Substitutions in a nanobody against a bacterial putative transcriptional regulator

Target sequence: MTNSTVQIVNQNIKNYRIANGLTQEKLADLCNISRDYISEIERGKKFPSLKRLFVIAEAMGIEAYKLLM

Starting nanobody: ELQLVESGGGLVQAGGSLTVSCAASGDISKYPIMGWSRQAPGKERELVAEILLLGTAFYADTVKGRFTISRDNAKNTLYLQMNSLKPEDTAMYYCAAISGDNYSGEYDHWGQGTQVTVSG

Predicted structure:
């Protein structure tokens, strides 16, 4: 398994989403982005810009730094 | 197509306050990233404040503690409250937004601007 900062962030998005009881579709609605984009992030096919990372954290009610840990 | 129209600019004394507003023609909840930029004569446009969908805000160091950005998604309006104004805040102030489907991080909607002039 390849370990990288990108993979850590994308896995954290998935883990916090699941911990908040959110489907990919519901998180996408809260962020006003497509469900496909959330899916691509969680599958490691895309990486959100810094601005998008902050929007995703805001929608989940967490500080953005937690997605980096 | 989202249209952004700024208002509220004018002449103000140094140390004074002013609020500029940006009226949007559509639903700004579809624009999770909005901001204010400014451009003084002979200078590059600079981002002064940015606000996310639910109210999280970021500021340029030159305006921190003096300016407050806010958004009212129900009224489709973006605001910039400017306090303790200085002559170097004199500029054309532009409202801007990033579409929800634009993942580049680049602002893709801009207003025409409102002039703020700060004099002693």

The target was a putative transcriptional regulator with C-terminal CBS domains, possibly represented here by just one domain. The site combined a helix carrying basic Lys51 and Arg52, hydrophobic Phe54 and Val55, and acidic Glu58 with a neighbouring stretch around Asn32 and Tyr37.

Below, target residues are labelled as such, and all others belong to the nanobody. Numbering is sequential along each chain and follows no antibody scheme. Every structure, gain, loss and neutral result was computed rather than measured.

1. The first candidate had aspartate in place of Glu50, which formed a salt bridge with target Lys51, and methionine in place of Tyr103, which lay against target Ile33, Tyr37 and Arg52. It was inferior to the starting design by the score, and no reliable binding mode emerged. A shorter acid may have reached the lysine poorly, but either substitution could have been responsible.

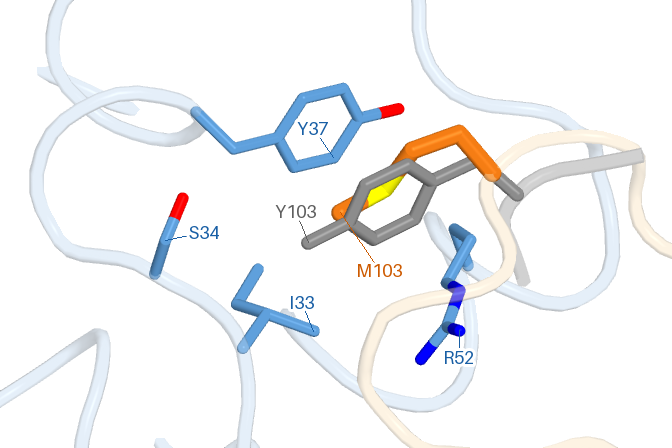
Methionine (orange) in place of Tyr103 (gray), with target Ile33, Ser34, Tyr37 and Arg52 in blue. In every panel, a dashed line is a polar contact in that particular model; the text counts only contacts that most of the models share.

2. Next came isoleucine in place of Thr56, which hydrogen-bonded to target Glu58, and serine in place of Asn102, which had a backbone hydrogen bond to target Arg52. Predicted affinity decreased. The complex was uncertain, though losing the threonine hydroxyl was a plausible cost.

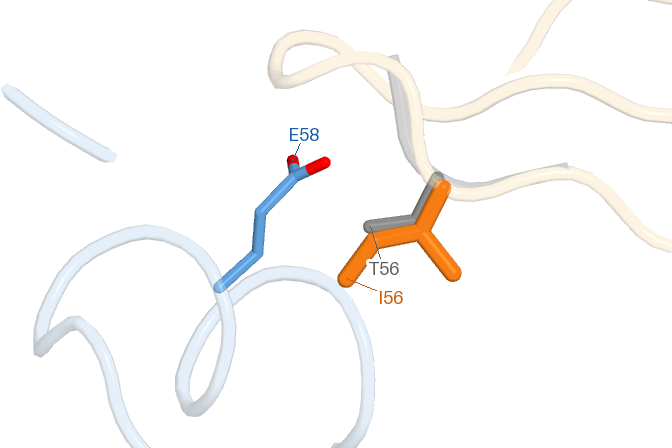
Isoleucine in place of Thr56 beside target Glu58, overlaid on the earlier design's pose.

3. This candidate carried isoleucine in place of Leu53, which grazed target Leu30 and Glu58, and aspartate in place of Gly105, which hardly reached target Lys51. It was predicted to bind more tightly and became the running best. Ile53 stayed peripheral, whereas Asp105 in CDR3 hydrogen-bonded to target Ser49 and Lys51 and rested against that lysine. An acid beside a basic patch was the likelier explanation, although Thr56 also gained packing against target Glu58.

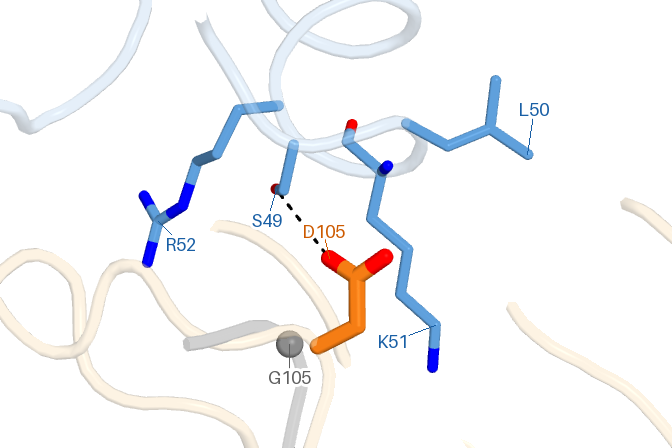
Aspartate in place of Gly105, with target Ser49, Leu50, Lys51 and Arg52.

4. Glycine in place of Ser99 and serine in place of Asn102 altered two CDR3 residues with backbone hydrogen bonds to target Arg52. The pair was predicted to be tolerated, with little net change, and was not kept. Gly99 preserved its bond, while Ser102 only brushed the arginine. Elsewhere, Ser29 lost its bond to target Asn32 and Asp105 gained one to the backbone of target Leu50, perhaps in compensation.

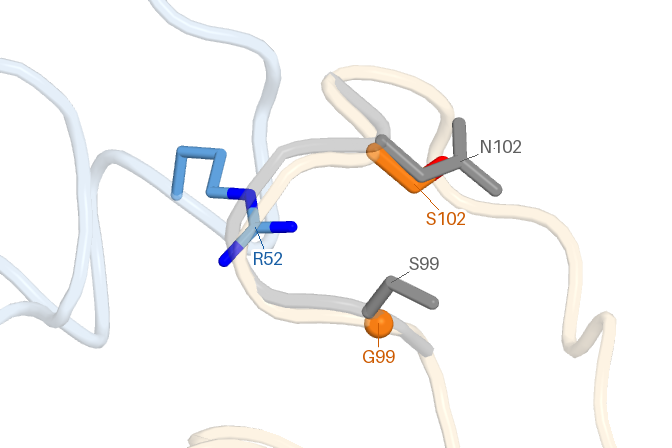
Glycine in place of Ser99 and serine in place of Asn102, beside target Arg52.

5. CDR1 received glutamine in place of Lys30, then only lightly touching target Asn32, and aspartate in place of Ile33, which packed against target Lys51 and Val55. The candidate was predicted to bind more weakly and could not be placed with confidence. A carboxylate probably suited the valine's nonpolar surface poorly, despite the nearby lysine.

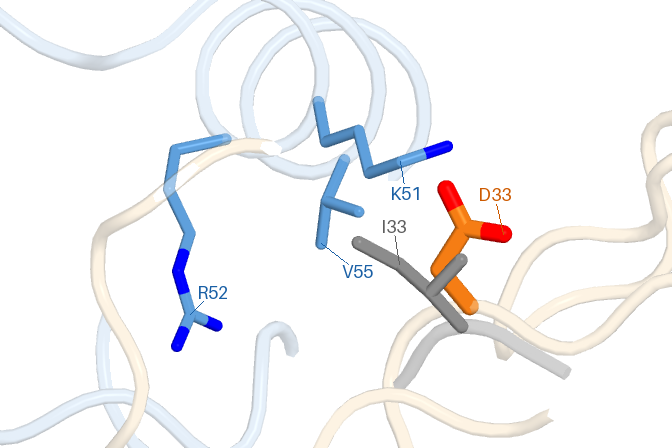
Aspartate in place of nanobody Ile33, with target Lys51, Arg52 and Val55.

6. Aspartate in place of Tyr103 was paired with alanine in place of Asp105. The tyrosine had contacted target Ile33, Ser34, Tyr37 and Arg52, and Asp105 had held target Ser49 and Lys51. Together the substitutions were predicted to be damaging. Asp103 hydrogen-bonded to target Tyr37, but Ala105 merely packed against target Lys51, and Glu50 lost its packing there. Removing the hydrogen bonds at position 105 may have been the main cost.

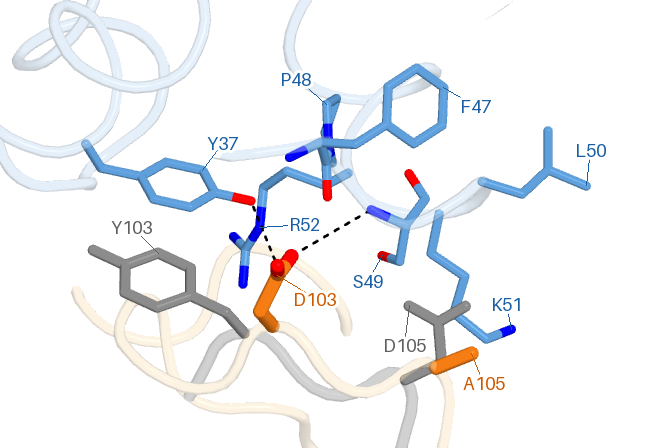
Aspartate in place of Tyr103 and alanine in place of Asp105, with target Tyr37, Ser49, Lys51 and Arg52.

7. Leucine in place of Pro32, which sat against target Val55, came with leucine in place of Tyr103, which spanned target Ile33, Ser34, Tyr37 and Arg52. By the score, this was inferior to the running best. With no dependable structure, lost proline rigidity and lost tyrosine contacts both remained possible causes.

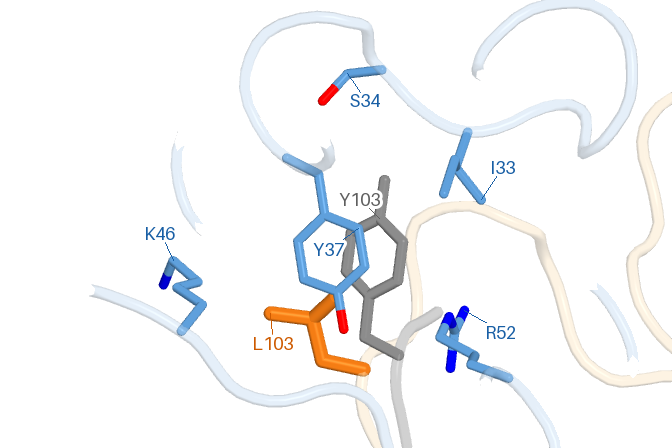
Leucine in place of Tyr103, with target Ile33, Ser34, Tyr37, Lys46 and Arg52.

8. Arginine in place of Ser29, whose backbone bonded to target Asn32, accompanied aspartate in place of Tyr103, again removing the ring from target Ile33, Tyr37 and Arg52. Predicted affinity increased, and both substitutions were carried forward. Arg29 kept the backbone bond, while Asp103 hydrogen-bonded to target Tyr37 and Ser49. Unlike candidate 6, this one retained Asp105, suggesting that the two acids suited this polar, basic patch together, though Arg29 may also have contributed.

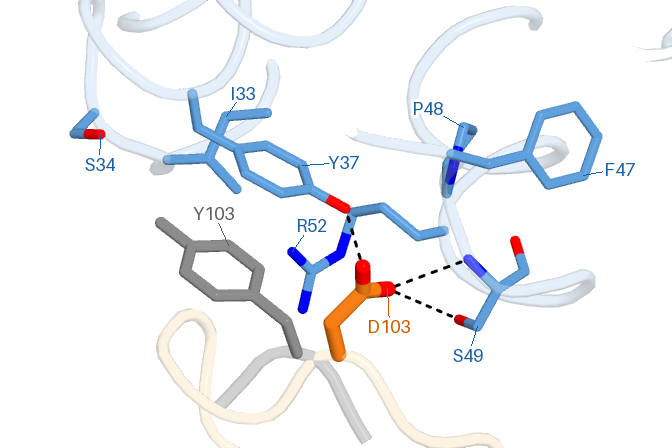
Aspartate in place of Tyr103, with target Ile33, Tyr37, Ser49 and Arg52.

9. Leucine in place of Ile98 and glycine in place of Ser99 changed residues that now only skimmed target Lys51 and Arg52, respectively. The combination was predicted to be advantageous and became the running best. Leu98 and nanobody Ile33 packed against target Arg52, and the Gly99 backbone bonded to it. Lys30 and Asp101 gained bonds to target Asn32 and Ser34, respectively, while Asp103 lost packing against target Tyr37. Such scattered changes suggested that CDR3 had settled differently.

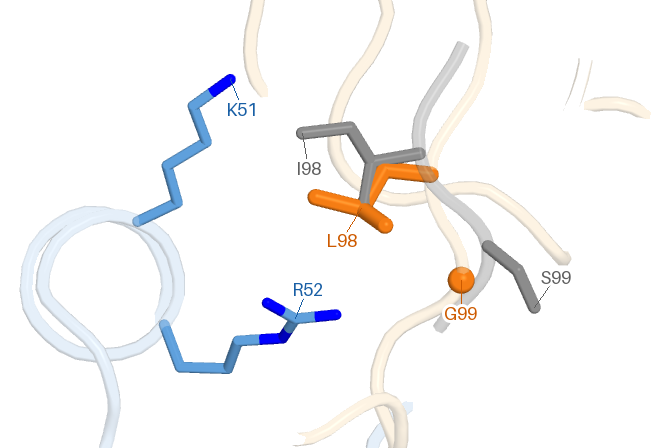
Leucine in place of Ile98 and glycine in place of Ser99, with target Lys51 and Arg52.

10. CDR2 took histidine in place of Leu52, which nestled among target Phe54, Val55 and Glu58, and lysine in place of Leu54, which met that glutamate through packing and a backbone bond. Predicted affinity decreased sharply, leaving no trustworthy pose. Lost hydrophobic packing probably outweighed any attraction between lysine and glutamate.

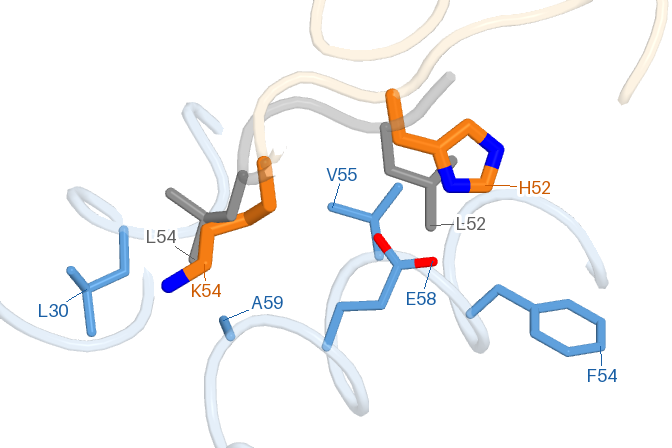
Histidine in place of Leu52 and lysine in place of Leu54, with target Phe54, Val55 and Glu58.

11. Asparagine in place of Leu52 changed the same contact with target Phe54, Val55 and Glu58, alongside aspartate in place of Asn102, a backbone partner of target Arg52. This candidate was far inferior by the score, and its placement was unresolved. As in candidate 10, a polar residue may have been a poor match for the hydrophobic patch, though neither candidate isolated position 52.

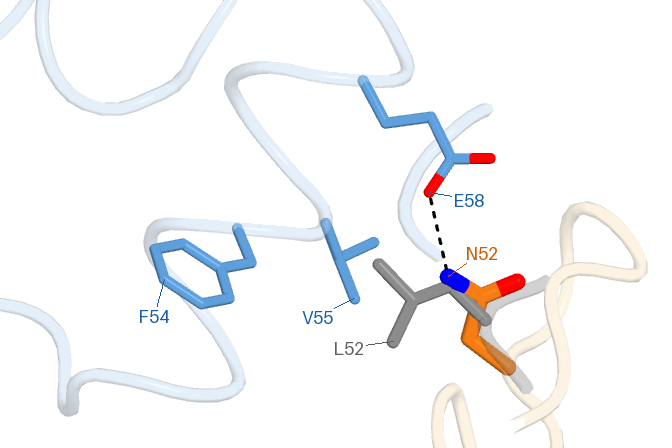
Asparagine in place of Leu52, with target Phe54, Val55 and Glu58.

12. Proline in place of Thr56, which held target Glu58 through backbone and side chain, was combined with alanine in place of Gly100, whose backbone bonded to target Arg52. The result was predicted to bind much more weakly and gave no convincing complex. Proline lacks an amide hydrogen and alanine disfavours some turns open to glycine, so either could have disrupted backbone bonding.

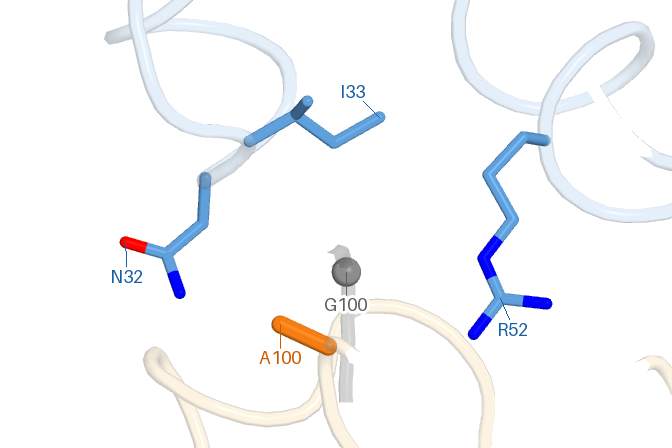
Alanine in place of Gly100, overlaid on the earlier design's pose, with target Asn32, Ile33 and Arg52.

13. Histidine in place of Pro32, which touched target Val55, came with threonine in place of Asp103, now hydrogen-bonded to target Tyr37 and salt-bridged to target Lys46. The pair was predicted to be severely damaging. No pose was reliable, but crowding near the valine and loss of the charge pair were both plausible.

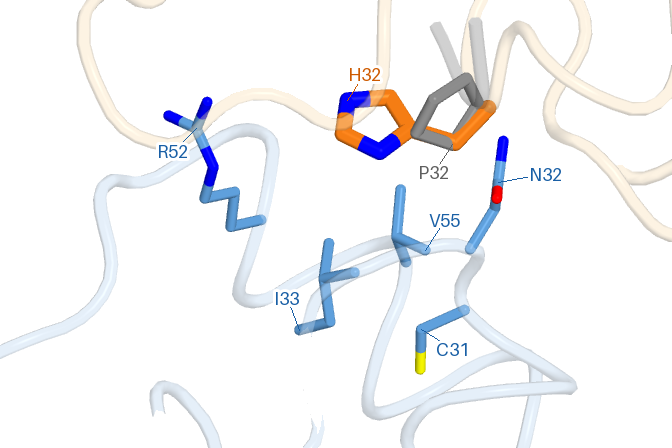
Histidine in place of Pro32, with target Cys31, Asn32, Ile33, Arg52 and Val55.

14. This candidate had tyrosine in place of both Thr56, a partner of target Glu58, and Phe58, which leaned on target Phe54. Predicted affinity decreased. Tyr56 kept the packing and backbone bond but lost the side-chain hydrogen bond, and Tyr58 made no consistent target contact. Both losses may have mattered.

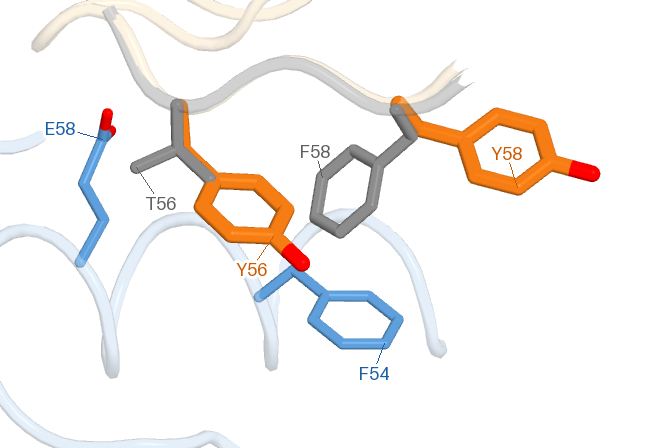
Tyrosine in place of both Thr56 and Phe58, with target Phe54 and Glu58.

15. Phenylalanine in place of Arg29, backbone-bonded to target Asn32, joined glycine in place of Asp105, which hydrogen-bonded to target Ser49, Leu50 and Lys51 and formed a salt bridge with target Arg52. Much weaker binding was predicted, with no well-defined pose. Removing the carboxylate was the likelier cause, consistent with candidate 6.

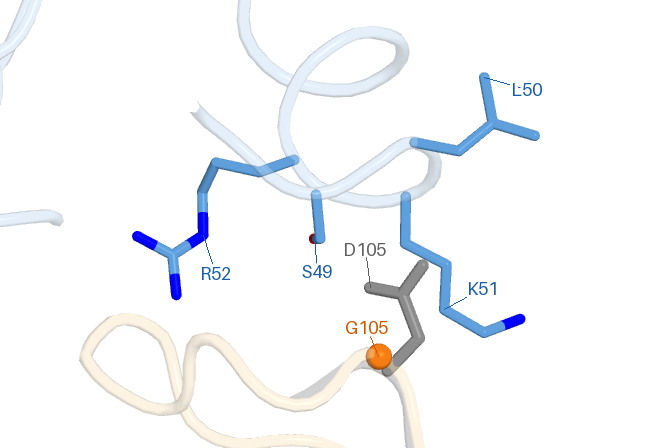
Glycine in place of Asp105, with target Ser49, Leu50, Lys51 and Arg52.

16. Valine went in place of both Lys30 and Gly99, whose backbones bonded to target Asn32 and Arg52, respectively. The candidate was inferior by the score. Both bonds survived, so the contacts did not explain the decrease.

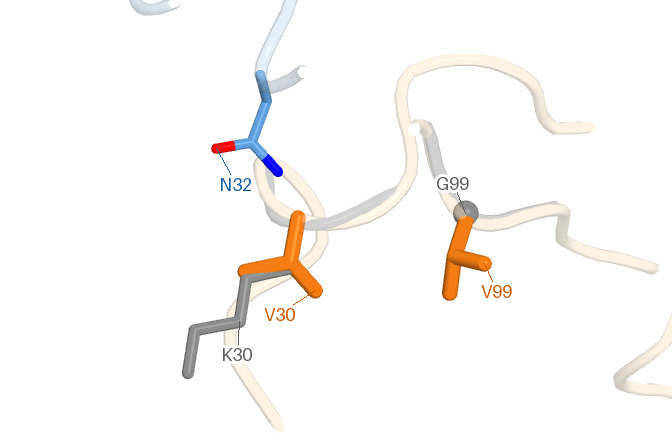
Valine in place of both Lys30 and Gly99, with target Asn32.

Candidate 9 was the best overall, carrying Arg29, Ile53, Leu98, Gly99, Asp103 and Asp105. It was far superior to the starting nanobody by the score, and its interface was predicted with moderate confidence.

Final nanobody: ELQLVESGGGLVQAGGSLTVSCAASGDIRKYPIMGWSRQAPGKERELVAEILILGTAFYADTVKGRFTISRDNAKNTLYLQMNSLKPEDTAMYYCAALGGDNDSDEYDHWGQGTQVTVSG

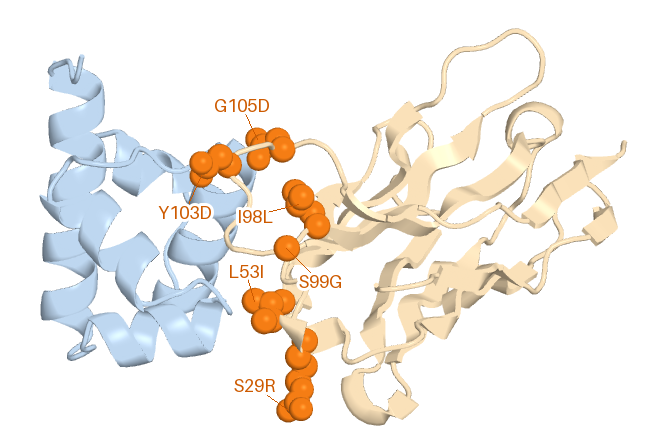
The final complex, with the target pale blue, the nanobody pale orange and the substituted side chains as orange spheres.

Against this target, the predictions favoured an acidic CDR3, with Asp105 facing target Ser49 through Arg52 and Asp103 facing target Tyr37 and Lys46, supported by Glu50 on target Lys51. They also favoured nonpolar side chains over target Phe54 and Val55, supplied by Pro32, Ile33, Leu52 and Phe58, and a small hydroxyl-bearing residue at position 56 for target Glu58. Target Arg52 appeared well served by Leu98 followed by two glycines offering backbone hydrogen bonds.

The predictions argued against removing the acid at 105, putting polar residues at 33 or 52, replacing Pro32 or Thr56, and enlarging the glycines at 99 and 100. Because every candidate carried two substitutions, these preferences for single positions remained inferences.